Biochemist: The target is ferric uptake regulation protein from Bacillota: MSISKEKFKEMLKEKGLKVTNQRLLVLEVLADHRDRHMTAEDIYDLVKEDYPEIGLATIYRTVQLLLEMQLVDRINLDDGCVRYEIGEFFDGEERHHHHHHLICKTCGKVLPFKDDLLDELERHIEDATGFHVLDHELKFYGQCKECLERQNSTEKHVEV

The starting binder is a nanobody: EVQLVESGGGVVQPGGSLRLSCAASGFDFDDYGMSWVRQAPGKGPEWVSYIYLFGELTRYADSVKGRFTISRDNSKNTLYLQMNSLRPEDTALYYCAKPDDGGGPESFDLSSQGTLVTVSS

Backbone model:
């Protein structure tokens, strides 16, 4: 998966958007901090160090625009804060709003997850009920591979 | 295999300037922010500067703010450090570094040979 400035410029143009500095800056912050899910205030704090003339309201409007164009995705961790991440366009897949997140309860890491099984579930729901599914959100809470491996090594080493 | 090759070091008088280059290969350079790190004789590594993957956002250690400028040319897979108003305490071996996965501007792994900068009368 490649994350390049030229690809983002191309994607902005494909969506009918002008290539502006604030749009590229927001995308750059999110792309450089891919393992971090950031609030608009977090993005603003990072951008203002280099571009103090850009205000928080500009960041909000920019994030909202990029979200509407599906270049940025929203995540809600049920803590009252809305967070954002770079969109999944780089995989070349058709754009559907399938946001799957794996949340490690030990270290707090949030991992993306995609699976075709949910498309089949949506079809089954429509067949059984007539309800037309437009979108869904799915969050799983557990332990990431790294935390589990650390725990297993500790347990094998301890005699008690 | 990740390879980082620094160049542009040398001997310069206090107040002078140098421009360091770092040629990158073996990974997708455009996907990563990049750091400059230096190691003065007898001291541990010191982070100097970081640049985001598009080159529009930068960070600097307080000791070099206003004097050093980090930049990158993604079409050439090259990282740069323009060093102005050089001081004797800038004397060090300078390395470029790619961050570890999940690391930030302060996370780095020194795998290259570096380029020596000597600032002296």
């Amino acid at each position: 998966m490649s994350i390049s400035k030229e690809k983002f410029k191309e994607m902005l143009k494909e969506k009918g958007l002008k290539v502006t500095n604030q749009r590229l800056l927001v995308l750059e912050v999110l792309a450089d901090h891919r393992d971090r899910h950031m609030t608009a205030e977090d993005i603003y704090d990072l951008v203002k160090e280099d571009y103090p003339e850009i205000g928080l309201a500009t960041i909000y409007r920019t994030v909202q625009l990029l979200l509407e164009m599906q270049l940025v995705d929203r995540i809600n961790l049920d803590d009252g804060c809305v967070r954002y991440e770079i969109g999944e366009f780089f995989d070349g897949e058709e754009r559907h709003h399938h946001h799957h997140h794996l949340i490690c309860k030990t270290c707090g890491k949030v991992l993306p997850f995609k699976d075709d099984l949910l498309d089949e579930l949506e079809r089954h729901i429509e067949d059984a009920t007539g309800f037309h599914v437009l979108d869904h959100e799915l969050k799983f809470y557990g332990q990431c591979k790294e935390c589990l491996e650390r725990q297993n090594s500790t347990e094998k080493h301890v005699e008690v | 295999e990740v390879q980082l090759v620094e160049s542009g070091g040398g001997v310069v008088q206090p107040g002078g300037s140098l421009r360091l280059s770092c040629a990158a290969s073996g990974f997708d350079f455009d996907d990563y922010g990049m750091s400059w790190v230096r190691q003065a004789p007898g001291k541990g590594p010191e982070w100097v500067s970081y640049i985001y993957l598009f080159g529009e956002l930068t960070r600097y250690a307080d000791s070099v703010k206003g004097r050093f400028t980090i930049s990158r040319d993604n079409s050439k897979n090259t990282l740069y450090l323009q060093m102005n108003s050089l001081r004797p305490e800038d004397t060090a071996l300078y390395y470029c570094a790619k961050p570890d996965d999940g690391g930030g501007p302060e996370s780095f792994d020194l795998s290259s040979q570096g380029t020596l900068v000597t600032v002296s009368s």

How does it sit?

Structural biologist: All structures and effects here are computed predictions, plausible but unmeasured. Numbering is sequential along each chain, with no antibody scheme. Binder residues 52 to 57 lie across target helices, with the backbones of 54 to 56 hydrogen-bonding to target E28. Binder G33, Y50 and L53 hydrogen-bond to target D32, and binder R59 pairs with target E49 and D50.

Biochemist: The first trial makes Y to Q at position 50 and F to L at position 54. Y50 bonds to target D32, while F54 rests against target S4, K5, F8, L27 and E28. How well does this variant bind?

Structural biologist: Probably far less well than before. It has no reliable predicted pose, so its contacts are unknown and neither mutation can be singled out. The starting design remains the current lead.

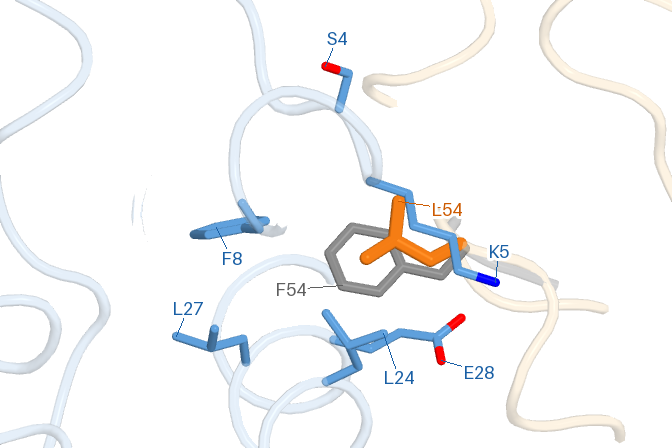
F to L at position 54, overlaid on the earlier pose, with the old side chain gray, the new one orange and target residues including K5, F8 and L27 blue. In every panel, a dashed line is a polar contact in that particular model; the text counts only contacts that most of the models share.

Biochemist: Next come Y to T at position 52 and F to W at position 54. Y52 touches target E28, V29 and D32 and hydrogen-bonds to H33; F54 sits as before. Is this a poorer binder than the current lead?

Structural biologist: No, it is predicted to be far better, and both mutations are kept. T52 gives up target V29 and H33 but hydrogen-bonds to E28. W54 keeps the same neighbours, and its larger ring may cover them more fully. Binder D31 also gains a bond to target S2, while binder L57 loses target E28. This trial cannot divide the credit.

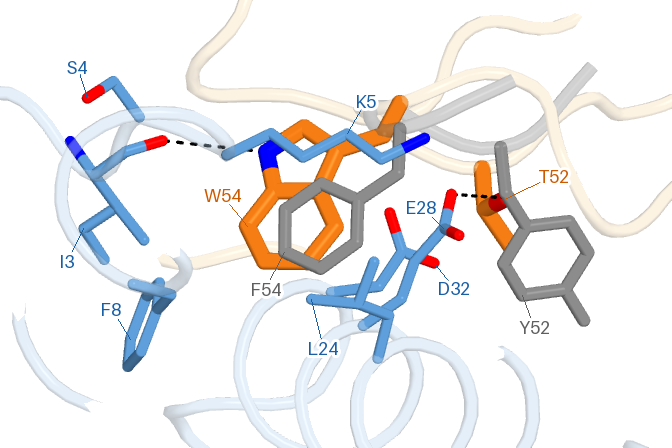
Y to T at position 52 and F to W at position 54, with target K5, F8, E28 and D32.

Biochemist: Binder G103 only grazes target D35. What happens to affinity with G to D at position 103?

Structural biologist: Predicted affinity falls sharply, and the mutation is dropped. No dependable pose emerges. Possibly another acid beside binder D100 and D101 is too much near an acidic target surface.

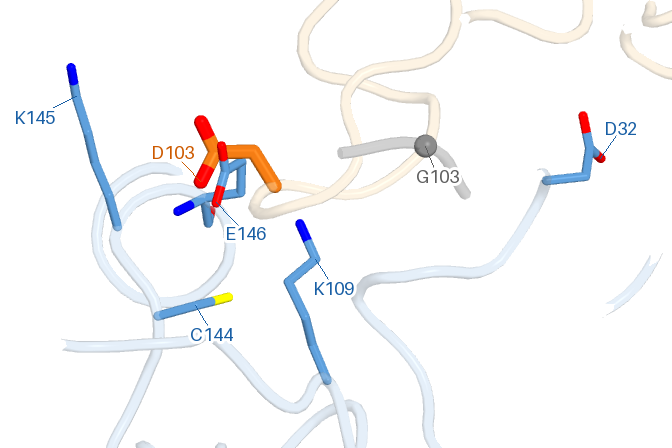
G to D at position 103, overlaid on the earlier pose, with target D32, K109, K145 and E146.

Biochemist: Consider W to F at position 54 with E to L at position 56. W54 lies against the patch around target F8; E56 makes a salt bridge to target K5 and a hydrogen bond to Y51. A gain or a loss?

Structural biologist: Seemingly a large loss in predicted binding, so neither is kept. The variant cannot be placed with confidence, leaving no contacts to explain it.

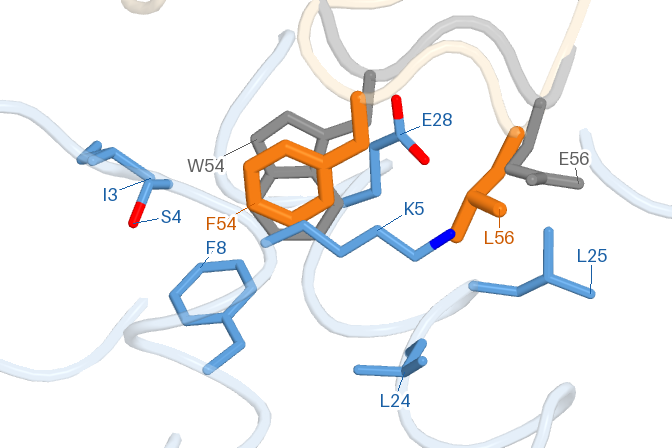
W to F at position 54 and E to L at position 56, with target K5, F8, L25 and E28.

Biochemist: Binder T52 hydrogen-bonds to target E28 and touches D32. After T to V at position 52, how well does it bind?

Structural biologist: Probably much less well, so threonine stays. The pose is uncertain, but valine is nearly the same shape with a methyl replacing the hydroxyl, which suggests that the bond to target E28 matters.

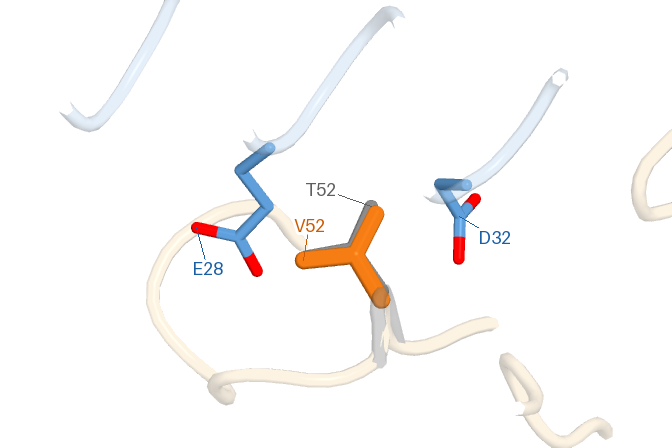
T to V at position 52, overlaid on the earlier pose, with target E28 and D32.

Biochemist: Binder G55 bonds to target E28 through its backbone. Does G to Y at position 55 make a poorer binder?

Structural biologist: Yes, a far poorer one is predicted, and glycine stays. There is no trustworthy pose. The loop may need glycine's flexibility or small size to curl around target E28.

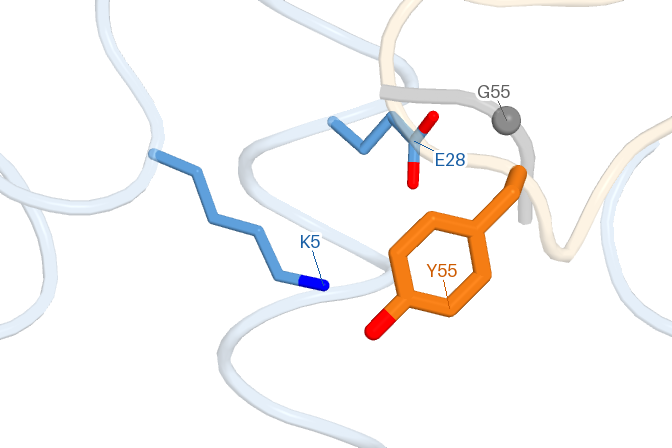
G to Y at position 55, overlaid on the earlier pose, with target K5 and E28.

Biochemist: Now take D to E at position 30 with E to L at position 56. D30 brushes target S2 and I3; E56 pairs with target K5 and contacts L25, E28 and Y51. What happens to affinity?

Structural biologist: Predicted affinity rises, and this becomes the current lead. E30 hydrogen-bonds to target S2 and touches S4. L56 loses the salt bridge but nestles against target L24, L25 and E28, with backbone bonds to E28 and Y51. Longer reach at 30 and hydrophobic packing at 56 could each contribute.

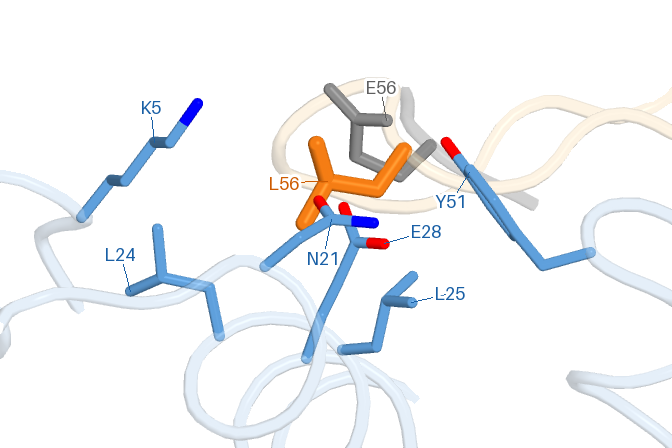
E to L at position 56, with target K5, L24, L25, E28 and Y51.

Biochemist: In this lead, G103 has no lasting target contact. Is G to D at position 103 a gain or a loss here?

Structural biologist: A predicted loss, so it is set aside. The aspartate finds no stable partner either, and the contacts do not explain the result.

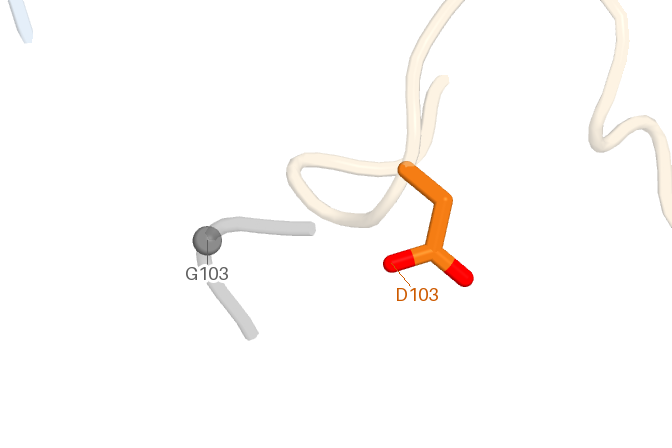
G to D at position 103, with the earlier binder overlaid on the new pose and no target residue near enough to draw.

Biochemist: Binder L53 sits among target I3, E28, A31 and D32, with a backbone bond to D32. How is binding after L to N at position 53?

Structural biologist: It is expected to be far weaker, and leucine stays. Asparagine only skims those residues, and the backbone bond disappears. A polar amide probably suits the nonpolar side chains of target I3 and A31 poorly.

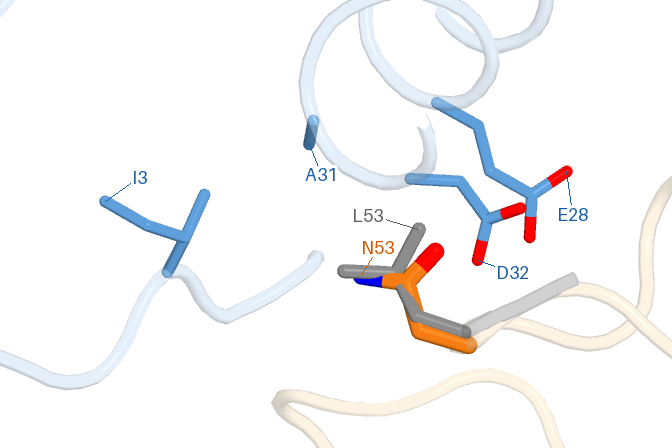
L to N at position 53, with target I3, E28, A31 and D32.

Biochemist: Binder D101 makes no consistent target contact. Does D to S at position 101 give a poorer binder than the current lead?

Structural biologist: No, a better one is predicted, and the mutation is carried forward. S101 merely grazes target D35, which explains little. Removing a negative charge near an acidic surface may ease repulsion.

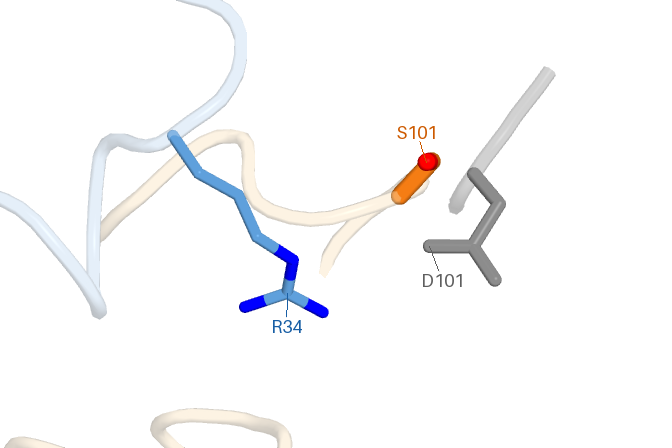
D to S at position 101, with target R34.

Biochemist: The next trial pairs W to F at position 54 with D to P at position 100. W54 now also touches target L24 and hydrogen-bonds to the backbone of target I3; D100 has no regular target partner. What happens to affinity?

Structural biologist: Modelled affinity falls steeply, so the lead stands. F54 still meets target F8 but loses L24, L27 and the bond to I3. P100 stays out of steady contact, though it could reshape its loop, so either mutation might contribute.

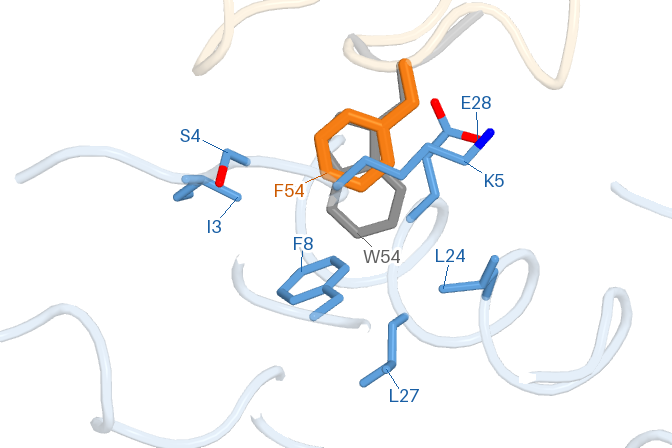
W to F at position 54, with target I3, F8, L24 and L27.

Biochemist: What about R to K at position 59 with G to E at position 102? R59 forms salt bridges with target E49 and D50 and bonds to the L46 backbone; G102 lightly brushes target D32 through D35. Gain or loss?

Structural biologist: Seemingly a loss in computed binding, and neither is kept. K59 preserves those polar links but no longer packs against target E49, while E102 has no settled contact. Lost packing or added negative charge could be responsible.

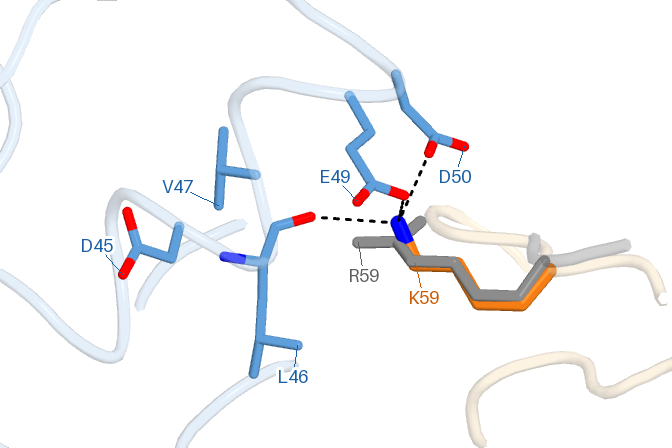
R to K at position 59, with target L46, E49 and D50.

Biochemist: Then come Y to P at position 50 and G to M at position 102. Y50 leans on and hydrogen-bonds to target D32, which G102 grazes. How well does this variant bind?

Structural biologist: Probably less well, so the lead is unchanged. Neither new residue holds a target contact. Proline removes the bond to target D32 and may disturb its own strand, but methionine's share is unknown.

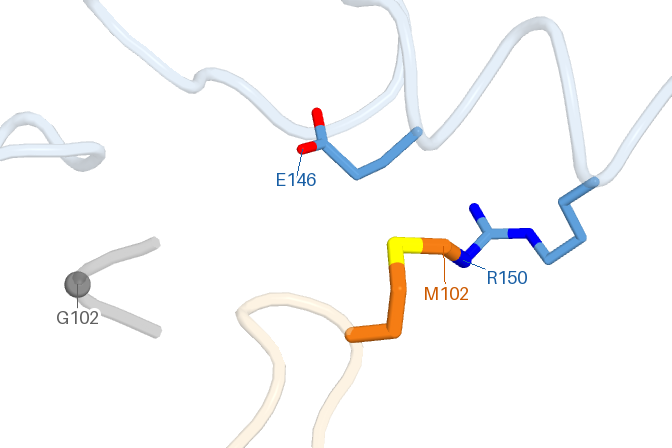
G to M at position 102, with the earlier binder overlaid on the new pose, beside target E146 and R150.

Biochemist: With S101 in place, binder G103 just reaches target D32 and D35. Does G to D at position 103 make this lead a poorer binder?

Structural biologist: No, it is predicted to be about equivalent, and the lead keeps glycine. D103 sits near the like charge of target D35, perhaps offset by new backbone bonds from binder G102 to target R34 and D35, and binder G104 to target D32. The same mutation is costly alongside binder D101, so its effect appears to depend on its neighbours.

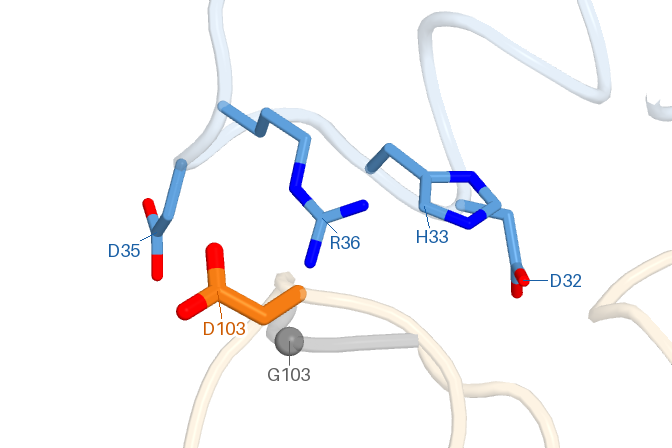
G to D at position 103, with target D32, H33, D35 and R36.

Biochemist: Binder W54 bonds to target I3 and lies against S4, K5, F8, L24, L27 and E28. What happens to affinity with W to F at position 54 alone?

Structural biologist: Predicted affinity drops greatly, and tryptophan stays. F54 again loses target L24, L27 and the I3 bond. Binder D31 loses its packing against target I3, and binder L57 trades target Y51 for V29, L46 and V47. This isolates position 54: tryptophan's broader ring and its NH donor probably both matter.

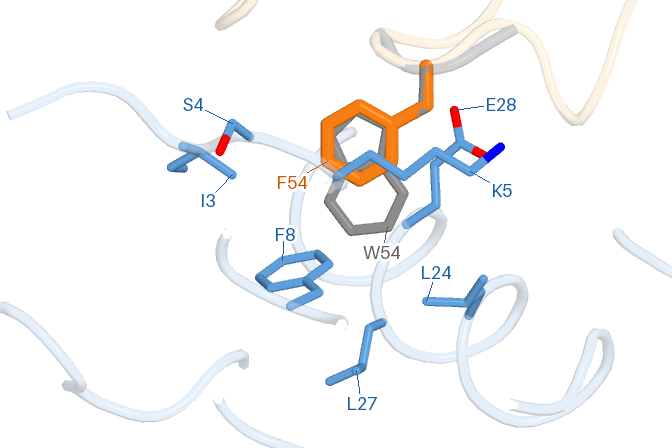
W to F at position 54, with target I3, K5, F8, L24, L27 and E28.

Biochemist: The backbone of binder G33 bonds to target D32. Is G to E at position 33 a gain or a loss, in your view?

Structural biologist: A large predicted loss, so glycine stays. The backbone bond goes, and the new carboxylate lies near target D32. Repulsion probably unsettles the neighbours, since binder D31, Y50 and L53 lose packing against target I3, D32 and E28, respectively.

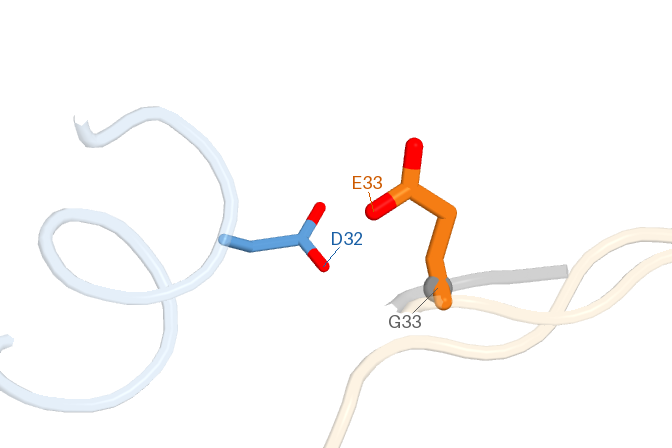
G to E at position 33, with target D32.

Biochemist: Which design is best overall?

Structural biologist: The current lead, with D to E at position 30, Y to T at position 52, F to W at position 54, E to L at position 56 and D to S at position 101. Its interface is confidently modelled, and it is predicted to bind far better than the start: EVQLVESGGGVVQPGGSLRLSCAASGFDFEDYGMSWVRQAPGKGPEWVSYITLWGLLTRYADSVKGRFTISRDNSKNTLYLQMNSLRPEDTALYYCAKPDSGGGPESFDLSSQGTLVTVSS

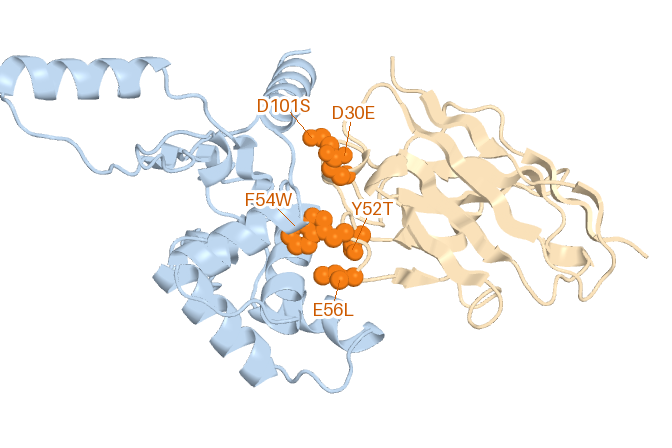
The whole final complex, with the target pale blue, the binder pale orange and side chains that differ from the start as orange spheres.

Biochemist: So what does this target want from a binder?

Structural biologist: The predictions favor hydrogen-bond donors around target E28 and D32, flanked by hydrophobic packing. In the binder, single mutations most clearly support a small hydroxyl side chain at 52, leucine at 53, tryptophan at 54, and glycine at 33 and 55. Paired mutations, less decisively, support glutamate at 30 reaching target S2, tyrosine at 50 bonding to target D32, leucine at 56 against target L24 and L25, and arginine at 59 facing target E49 and D50.

They disfavor a polar amide at binder position 53, a smaller ring at 54, bulk at 55 and an acid at 33. They also prefer neutral serine at 101, and added negative charge in that loop is at best tolerated.